The target was a bacterial enzyme resembling the ribosomal protein S18 acetylase RimI, and the sequence used may cover only one domain of it. The site lay where a strand near its N-terminus runs beside a helix, and it extended to the loop before that helix and to the C-terminal end of the chain.

Target sequence: MKPSYHIAPLVYEPEIIAALADLLIETVASGGSVSFMHPLDENTALAFWRSSMNAVIAGERMLLGAFDGAKLIGTVTLLLNCPPNQPHRAEVAKMMVRTDYRGQGVGRALMVAAEAQALQKGKTLITLDTAEEEGAAGLYEALGFERAGMIPDYALKPHGGLSGTIIYYKRLS

Starting binder, a 66-residue minibinder: SDEDTDEGIMELYVPRDEDKKEVLAEEVKALKKVDPGLEVEKLKPEEDDDDDPDYTKLRVRLRLER

Folding the sequences together gives this model.
Amino acid sequence: MKPSYHIAPLVYEPEIIAALADLLIETVASGGSVSFMHPLDENTALAFWRSSMNAVIAGERMLLGAFDGAKLIGTVTLLLNCPPNQPHRAEVAKMMVRTDYRGQGVGRALMVAAEAQALQKGKTLITLDTAEEEGAAGLYEALGFERAGMIPDYALKPHGGLSGTIIYYKRLS
Amino acid sequence: SDEDTDEGIMELYVPRDEDKKEVLAEEVKALKKVDPGLEVEKLKPEEDDDDDPDYTKLRVRLRLER
């Protein structure tokens, strides 16, 4: 009955880069706060993901994808190169799920996979922030993340107007 | 509700110089630690698991309990 999907690490492949770019453009166009403004140019999105994949190759981050068959339907980035006085911390960024796949547990599965990978790499603290409006605060709280605070007027929404950000953390030990 | 039960497959890429039984056991342990309500089922090997010369694939099924 439910759609079948799987979670896998993403690697540097042209088809993966293209799918990630499409997902980013769709997310920004739909109002998702992922550090880009609408309209997001395709070359800018491709350049971002190529740079991100170079960081994966360097061991500085891990990208996870969610797939329905061959279709990329979601992603999350796990940042592993926090400053030297923070060897135990990882950061989560760029959580995105295609709008037609929301409410089906994809975001939760991506986060569980990222947290497990972080723990296996010796990370005992995960931090992230999410937009006050159109963000994923409910998801992170349901996963056991704790709210550390909120910064008002933190960033522009993709279509304009300011929004705050909510800072979350979770201890994995 | 039954409609909200999350189920999916998670793939792991294990370098060939690592013990895949140990890696799988540690992954299952980590998954249950980060989400104690999670059910994890080890899946049978697939024919394409060893297609890449640098790693092998392992799969687990994830199911969230209510």
């Amino acid at each position: 009955m439910k759609p079948s999907y799987h979670i896998a690490p993403l690697v540097y492949e042209p088809e993966i880069i293209a799918a990630l770019a499409d997902l980013l453009i769709e997310t920004v166009a739909s109002g998702g706060s992922v550090s880009f403004m609408h309209p997001l140019d395709e070359n800018t999105a491709l350049a971002f993901w190529r740079s991100s994949m170079n960081a994966v190759i360097a061991g500085e981050r891990m990208l996870l994808g969610a797939f329905d068959g061959a279709k990329l339907i979601g992603t999350v980035t796990l940042l592993l190169n926090c400053p030297p006085n923070q060897p135990h911390r990882a950061e989560v960024a760029k959580m995105m799920v295609r709008t037609d796949y929301r409410g089906q547990g994809v975001g939760r599965a991506l986060m569980v996979a990222a947290e497990a990978q972080a723990l296996q790499k010796g990370k005992t603290l995960i931090t992230l922030d999410t937009a006050e409006e159109e963000g994923a605060a409910g998801l992170y709280e349901a996963l056991g993340f704790e709210r550390a605070g909120m910064i008002p007027d933190y960033a522009l929404k993709p279509h304009g107007g300011l929004s705050g950000t909510i800072i979350y953390y979770k201890r994995l030990s | 509700s039954d409609e909200d039960t999350d189920e999916g497959i998670m793939e792991l890429y294990v370098p060939r110089d690592e013990d895949k039984k140990e890696v799988l056991a540690e992954e299952v342990k980590a998954l249950k630690k980060v989400d104690p309500g999670l059910e994890v089922e080890k899946l049978k090997p697939e024919e394409d698991d060893d297609d890449d010369p640098d790693y092998t694939k392992l799969r687990v099924r994830l199911r969230l309990e209510r």

No experimental measurements were involved, so every structure and binding effect here is a computational prediction.

In the starting model, the binder's first strand paired with the target's strand, with backbone hydrogen bonds from binder I9 and E11 to target Y5 and I7. The binder's first helix, including E27, A30, L31 and V34, lay against the target helix between V112 and Q120. Binder D35 and L64 both met target R108. Each variant was made from the reference, meaning the best design up to that point, and was compared with it.

I9V+E11D was a poorer predicted binder than the starting design. Both substitutions shortened side chains in the binder's pairing strand, where I9 had rested against target H6, and E11 against target H6 and A8. The variant could not be placed on the target with confidence. Aspartate is a weak strand former and may have unsettled the pairing, but the two substitutions were not tested separately.

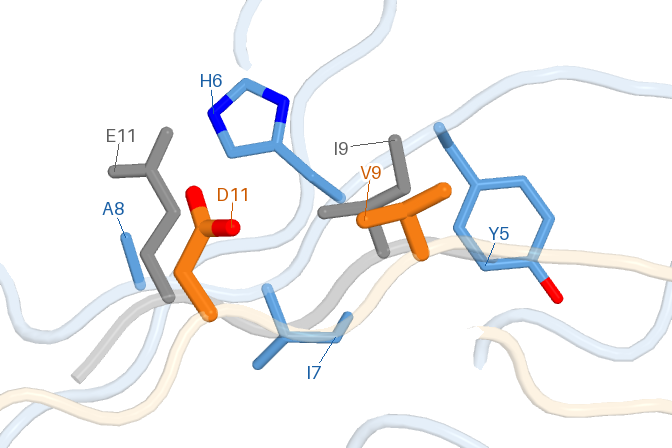
I9V+E11D beside target Y5, H6, I7 and A8, with old side chains in gray, new ones in orange and target residues in blue. Throughout, dashed lines are the polar contacts of just the one model drawn; the text goes by what most predictions agree on, which may be fewer bonds.

L64F was predicted to bind better and became the reference. In the binder's third strand, leucine had touched target R108, whereas phenylalanine reached both R108 and A109. The backbone of the neighboring binder residue E65 also gained a hydrogen bond to R108. A broad, flat ring can lie along an arginine side chain and cover the space left by a small alanine, which probably accounted for the gain.

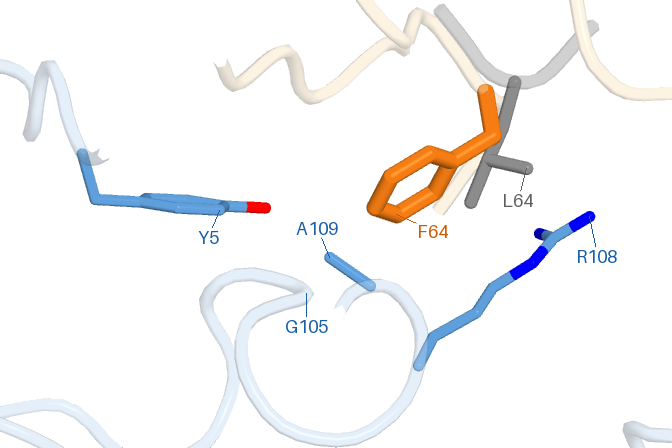
L64F with target Y5, G105, R108 and A109.

L12G+K33T+V34F+F64W gave a poorer predicted binder, with no reliable model of the complex. In the reference, binder L12 had only grazed target Q117, K33 had lain against L119 and S173, and V34 had sat on E115 and A116 while its backbone hydrogen-bonded to K170. The larger rings at binder positions 34 and 64 may have crowded the interface, and glycine may have loosened the first strand. No single substitution could be blamed.

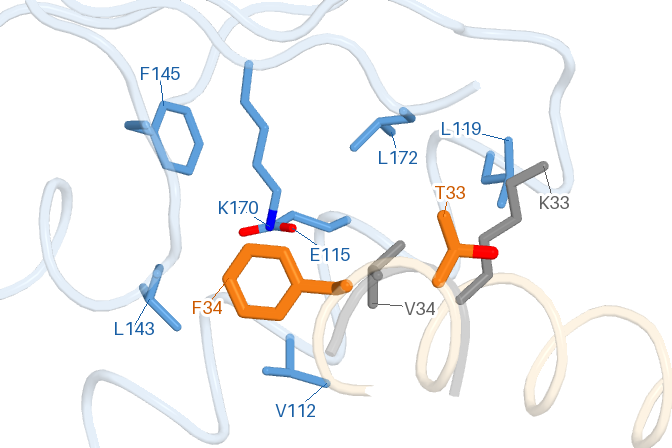
V34F and K33T, overlaid on the earlier design's pose, with target V112, E115, L119, L143, F145, K170 and L172.

With L12T+L31W, predicted binding was far worse. Binder L12 had been marginal to the interface, but L31 had sat directly on V112 and A116 of the target helix. No dependable binding mode emerged. Tryptophan may have been too bulky to fit between the two helices, although a contribution from L12T could not be excluded.

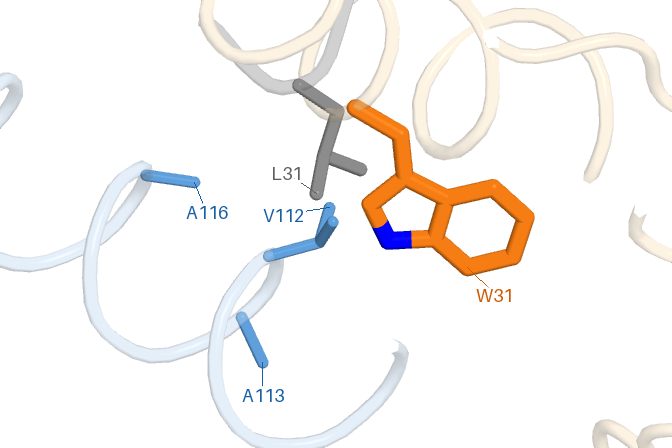
L31W facing target V112, A113 and A116.

E27I+L31M+D35L+F64L was predicted to bind far worse, and its position on the target was uncertain. Isoleucine could not keep the hydrogen bonds from binder E27 to target Q117 and Q120, and leucine could not keep the salt bridge from binder D35 to target R108. The variant also put a more flexible side chain at position 31 and undid the earlier gain at position 64. Replacing polar partners with hydrocarbon was a plausible cost, but the effects could not be separated.

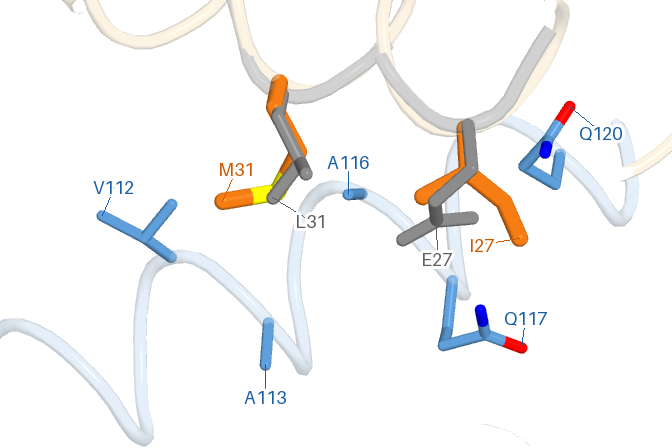
E27I and L31M, overlaid on the earlier design's pose, with target V112, A113, A116, Q117 and Q120.

E65I made the design a poorer predicted binder. Binder E65, in the loop after the third strand, had hydrogen-bonded to target R108 through its backbone, which isoleucine could in principle also do. Even so, the variant had no trustworthy docked model. A hydrophobic, β-branched residue may have disturbed the local backbone next to F64, but the contacts alone did not explain the result.

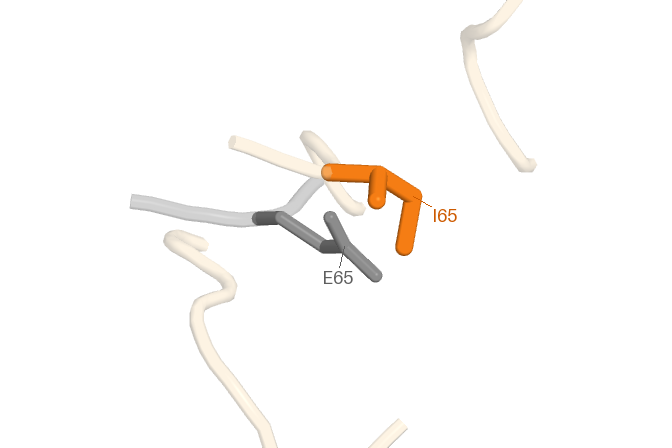
E65I, with no target residue near enough to be drawn.

E7V left predicted binding about the same. In the binder's first strand, glutamate had brushed target P3 and Y5, and valine settled against P3. This small nonpolar contact at the edge of the site brought no evident benefit, and E7 was kept.

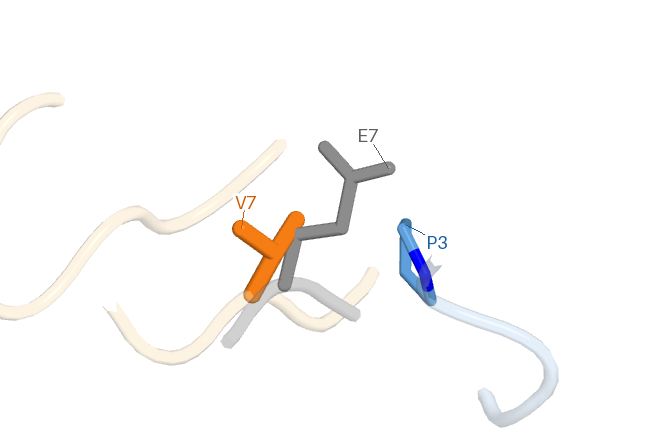
E7V next to target P3.

D6P was predicted to bind worse. Binder D6 had touched G105 in the loop before the target helix, and proline touched both Q104 and G105. Elsewhere, however, the backbone hydrogen bond from binder E65 to target R108 disappeared. Proline restricts the backbone and has no amide hydrogen, so it may have distorted the start of the strand and shifted the nearby C-terminal end of the binder.

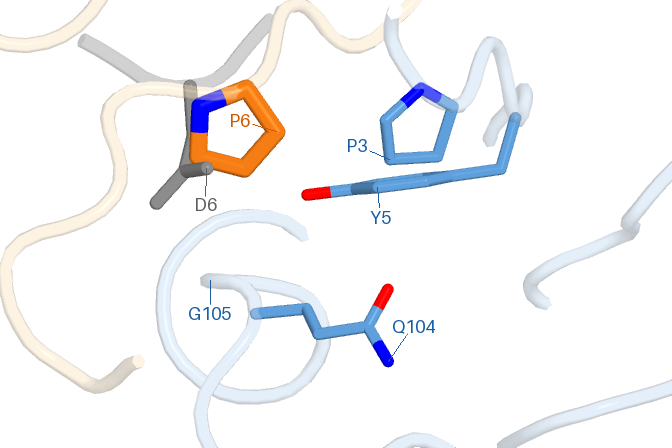
D6P with target P3, Y5, Q104 and G105.

D35G was a far poorer predicted binder. Binder D35, in the loop just after the first helix, had formed a salt bridge with target R108 and rested against V112. Glycine had no side chain for either role, and the complex was no longer modelled with confidence. This single substitution showed the importance of the aspartate, most likely as a charge partner for R108, though added loop flexibility may also have mattered.

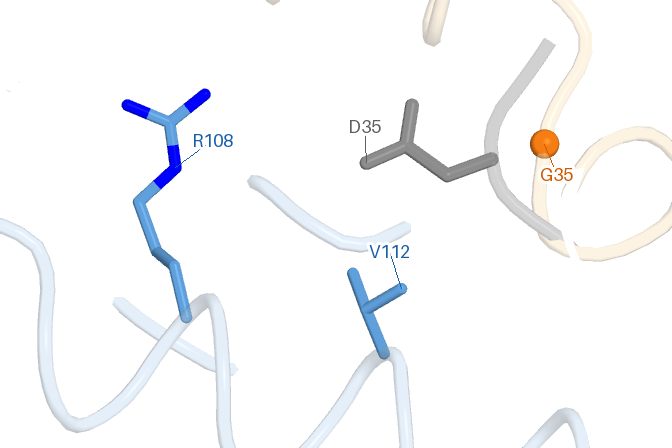
D35G with target R108 and V112.

For E26D, predicted binding was essentially unchanged. This residue of the binder's first helix made only glancing contact with target Q120, both before and after. Shortening the side chain while keeping its charge apparently mattered little at the rim of the interface, and the substitution was not retained.

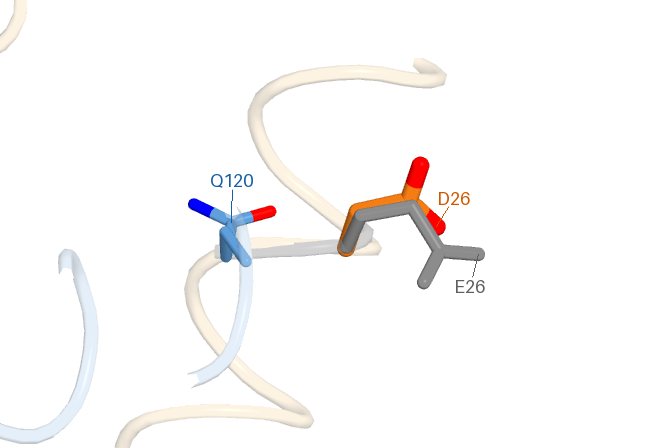
E26D near target Q120.

G8A+I9T was predicted to bind far better and became the new reference. Binder G8 had hardly reached target Y5, whereas the alanine methyl group rested against it. Threonine at binder position 9 preserved the backbone hydrogen bonds to target Y5 and I7 and the contact with H6. Alanine may have both filled a gap and stiffened the strand, while threonine, β-branched like isoleucine, suits a strand and offers a more polar neighbor to histidine. The added contact was at position 8, but the credit belonged to the pair.

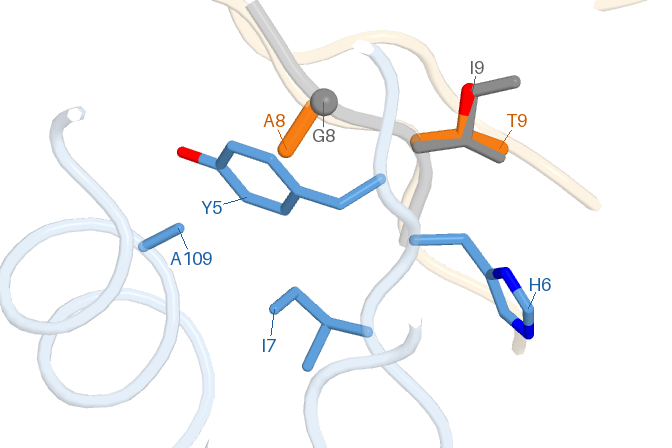
G8A+I9T with target Y5, H6, I7 and A109.

E27R+F64I produced a far poorer predicted binder that lacked a credible placement on the target. In the reference, binder E27 had hydrogen-bonded to target Q117 and Q120, and F64 by then covered V112 as well as R108 and A109. Arginine can form hydrogen bonds, but it is longer and opposite in charge, and isoleucine lacks the breadth of the ring. Either substitution, or both, could have caused the loss.

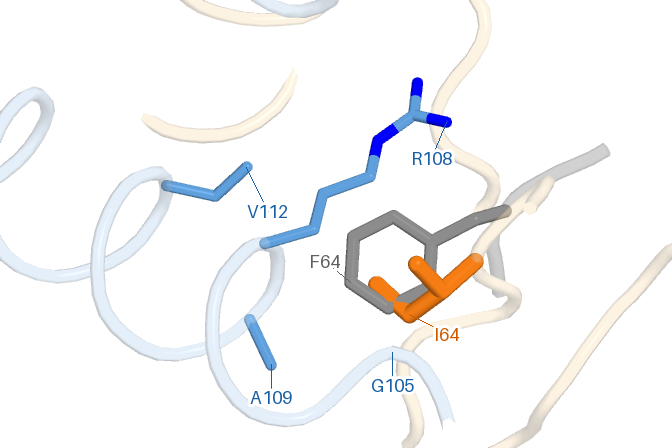
F64I with target G105, R108, A109 and V112.

E46Q made no real difference to predicted binding. Neither residue at this binder loop position kept a lasting contact with the target. Elsewhere, binder R66 came close to target K2, bringing like charges together without an evident net cost. The reference stayed as it was.

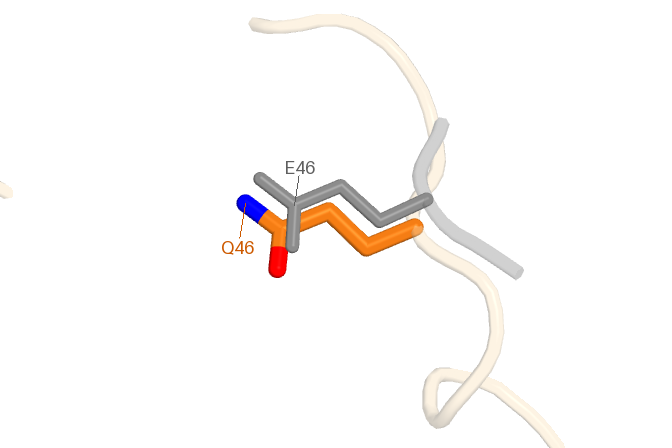
E46Q, with no target residue within drawing distance.

L31T was predicted to bind far worse. Leucine in the binder's first helix had fitted against target V112 and A116, and threonine only skimmed them. A shorter, partly polar side chain probably left this hydrophobic patch poorly covered, and threonine is also less favorable in a helix. Unlike the earlier variants at position 31, this one isolated the contribution of the leucine.

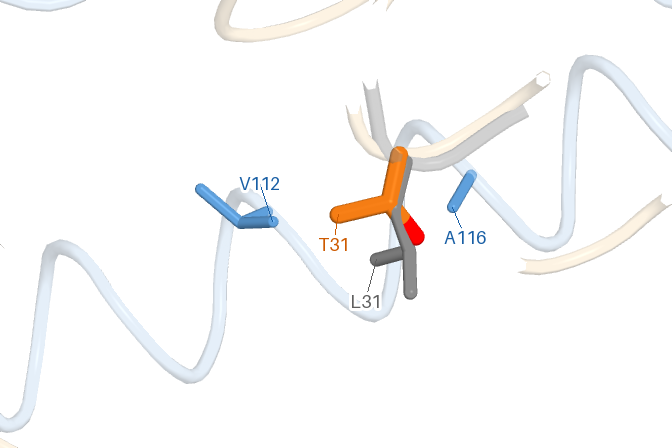
L31T opposite target V112 and A116.

D6L+E7W was a poorer predicted binder. In the reference, binder D6 and E7 made only faint contacts with the target's N-terminal residues and the loop at Q104 and G105. Leucine now lay against target Y5 and G105, and tryptophan against M1. Meanwhile, binder L31 lost its contact with target V112, and binder V34 lost its contact with L172. The larger side chains may have shifted the binder, trading central packing for less useful contacts at the edge.

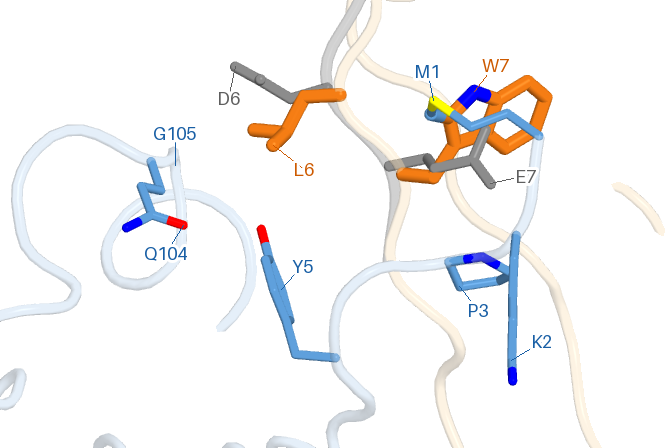
D6L+E7W with target M1, K2, P3, Y5, Q104 and G105.

E11I+E27N+L38V+E65R was predicted to bind better, and all four substitutions entered the reference. Binder I11 kept the contacts with target H6 and A8 and the backbone pairing with I7, and N27 kept the hydrogen bonds to Q117 and Q120. Binder V38 gave up the leucine's faint contact with target V112, while R65, like the glutamate before it, only grazed R108. The nearly unchanged contacts did not explain the gain. Isoleucine's preference for strands may have helped, as may the removal of negative charge from a very acidic binder, but no substitution was tested alone.

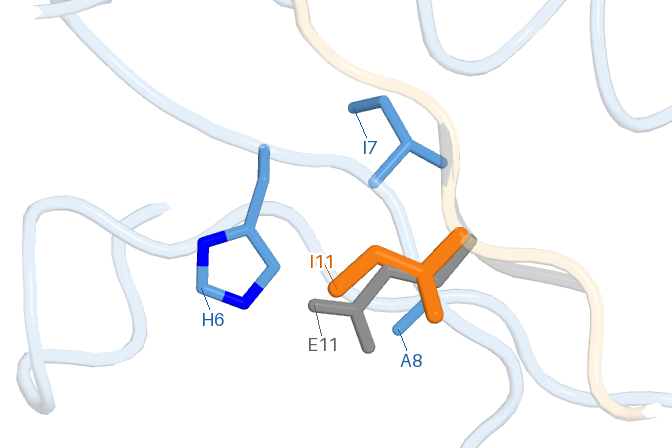
E11I with target H6, I7 and A8.

With L58G, the design became a far poorer predicted binder, and no convincing complex was obtained. Binder L58, in the third strand, had made no persistent contact with the target, so lost interface contacts could not account for this. The leucine more likely supported the binder's own fold, which glycine would weaken by removing a hydrophobic side chain and loosening the strand.

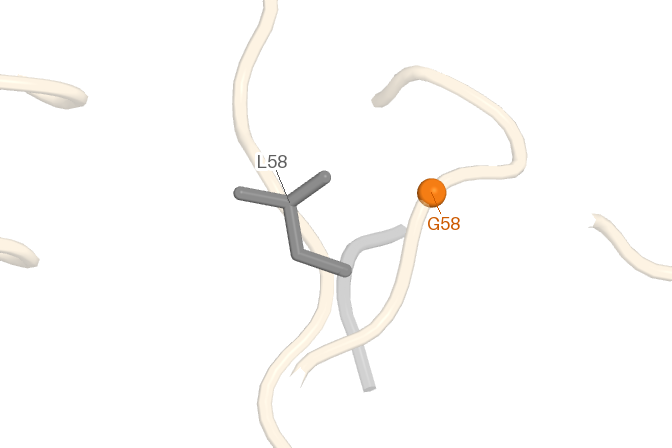
L58G, overlaid on the earlier design's pose, with no target residue close enough to show.

T5V was predicted to bind about as well as the reference. Threonine in the binder's N-terminal loop had no stable target contact, whereas valine made a backbone hydrogen bond to target K2. Binder V34 also gained a contact with target V112. These additions did not translate into a predicted advantage, and T5 stayed.

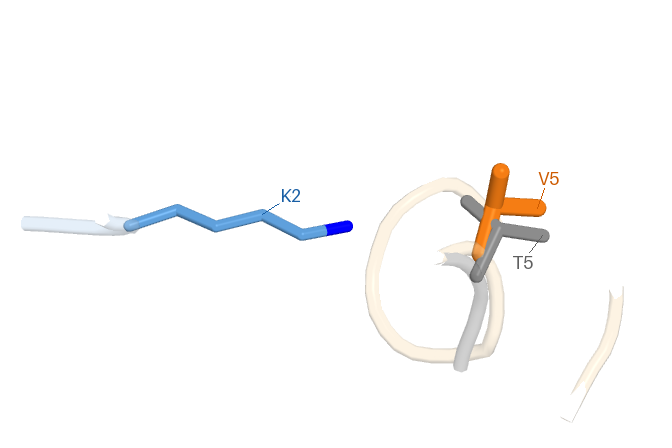
T5V beside target K2.

D48E had no appreciable effect on predicted binding and was not carried forward. The position lay in an acidic binder loop, and neither residue engaged the target consistently. A slightly longer side chain of the same charge would be expected to matter little there.

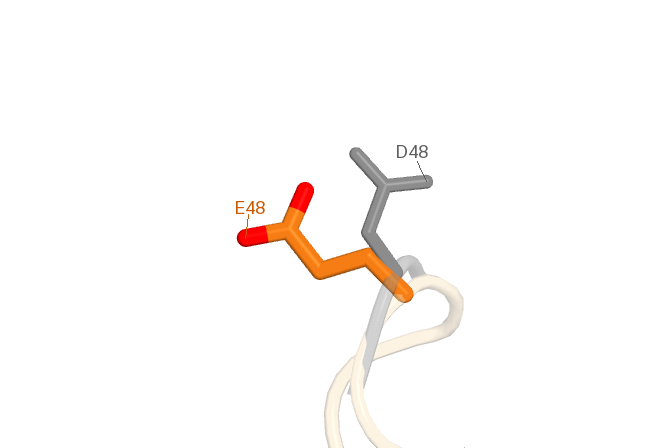
D48E, with no target residue in range to be drawn.

The best design overall carried G8A+I9T+E11I+E27N+L38V+L64F+E65R. It was a far better predicted binder than the starting design, and its interface was modelled with confidence.

Final sequence: SDEDTDEATMILYVPRDEDKKEVLAENVKALKKVDPGVEVEKLKPEEDDDDDPDYTKLRVRLRFRR

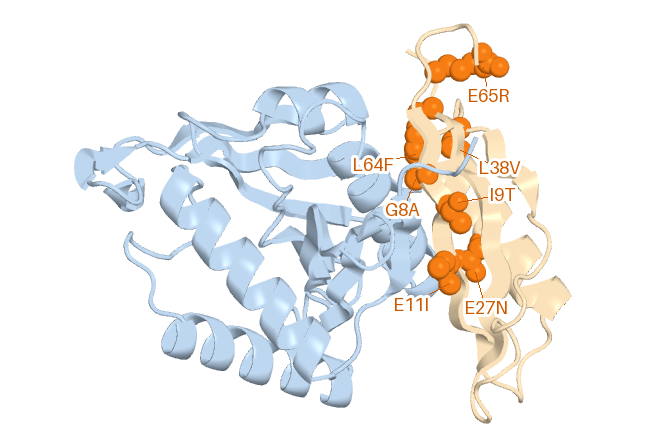
The whole final complex, with the target in pale blue, the binder in pale orange and the side chains that differ from the start as orange spheres.

The predictions favored a binder that paired with the target's N-terminal strand and covered the neighboring helix. On the strand, binder positions 9 and 11 supplied backbone hydrogen bonds to target Y5 and I7, and the best design used the strand-forming residues threonine and isoleucine there, with alanine at position 8 against target Y5. On the helix, the predictions favored leucine at binder position 31 over target V112 and A116, phenylalanine at 64 across R108, A109 and V112, and aspartate at 35 opposite R108. Binder position 27 hydrogen-bonded to target Q117 and Q120 as either glutamate or asparagine. Binder M10, Y13, A30, K33 and V34 completed the surface, though none was varied alone.

The predictions argued against a short polar residue at binder position 31, proline at 6, isoleucine at 65, and glycine at 35 or at 58, where the leucine probably served the fold. Larger rings at 31, 34 and 64, and isoleucine or arginine at 27, also appeared in poorer predicted binders, but only alongside other substitutions. Extra contacts with the target's first few residues and conservative changes in distant binder loops brought no predicted gain.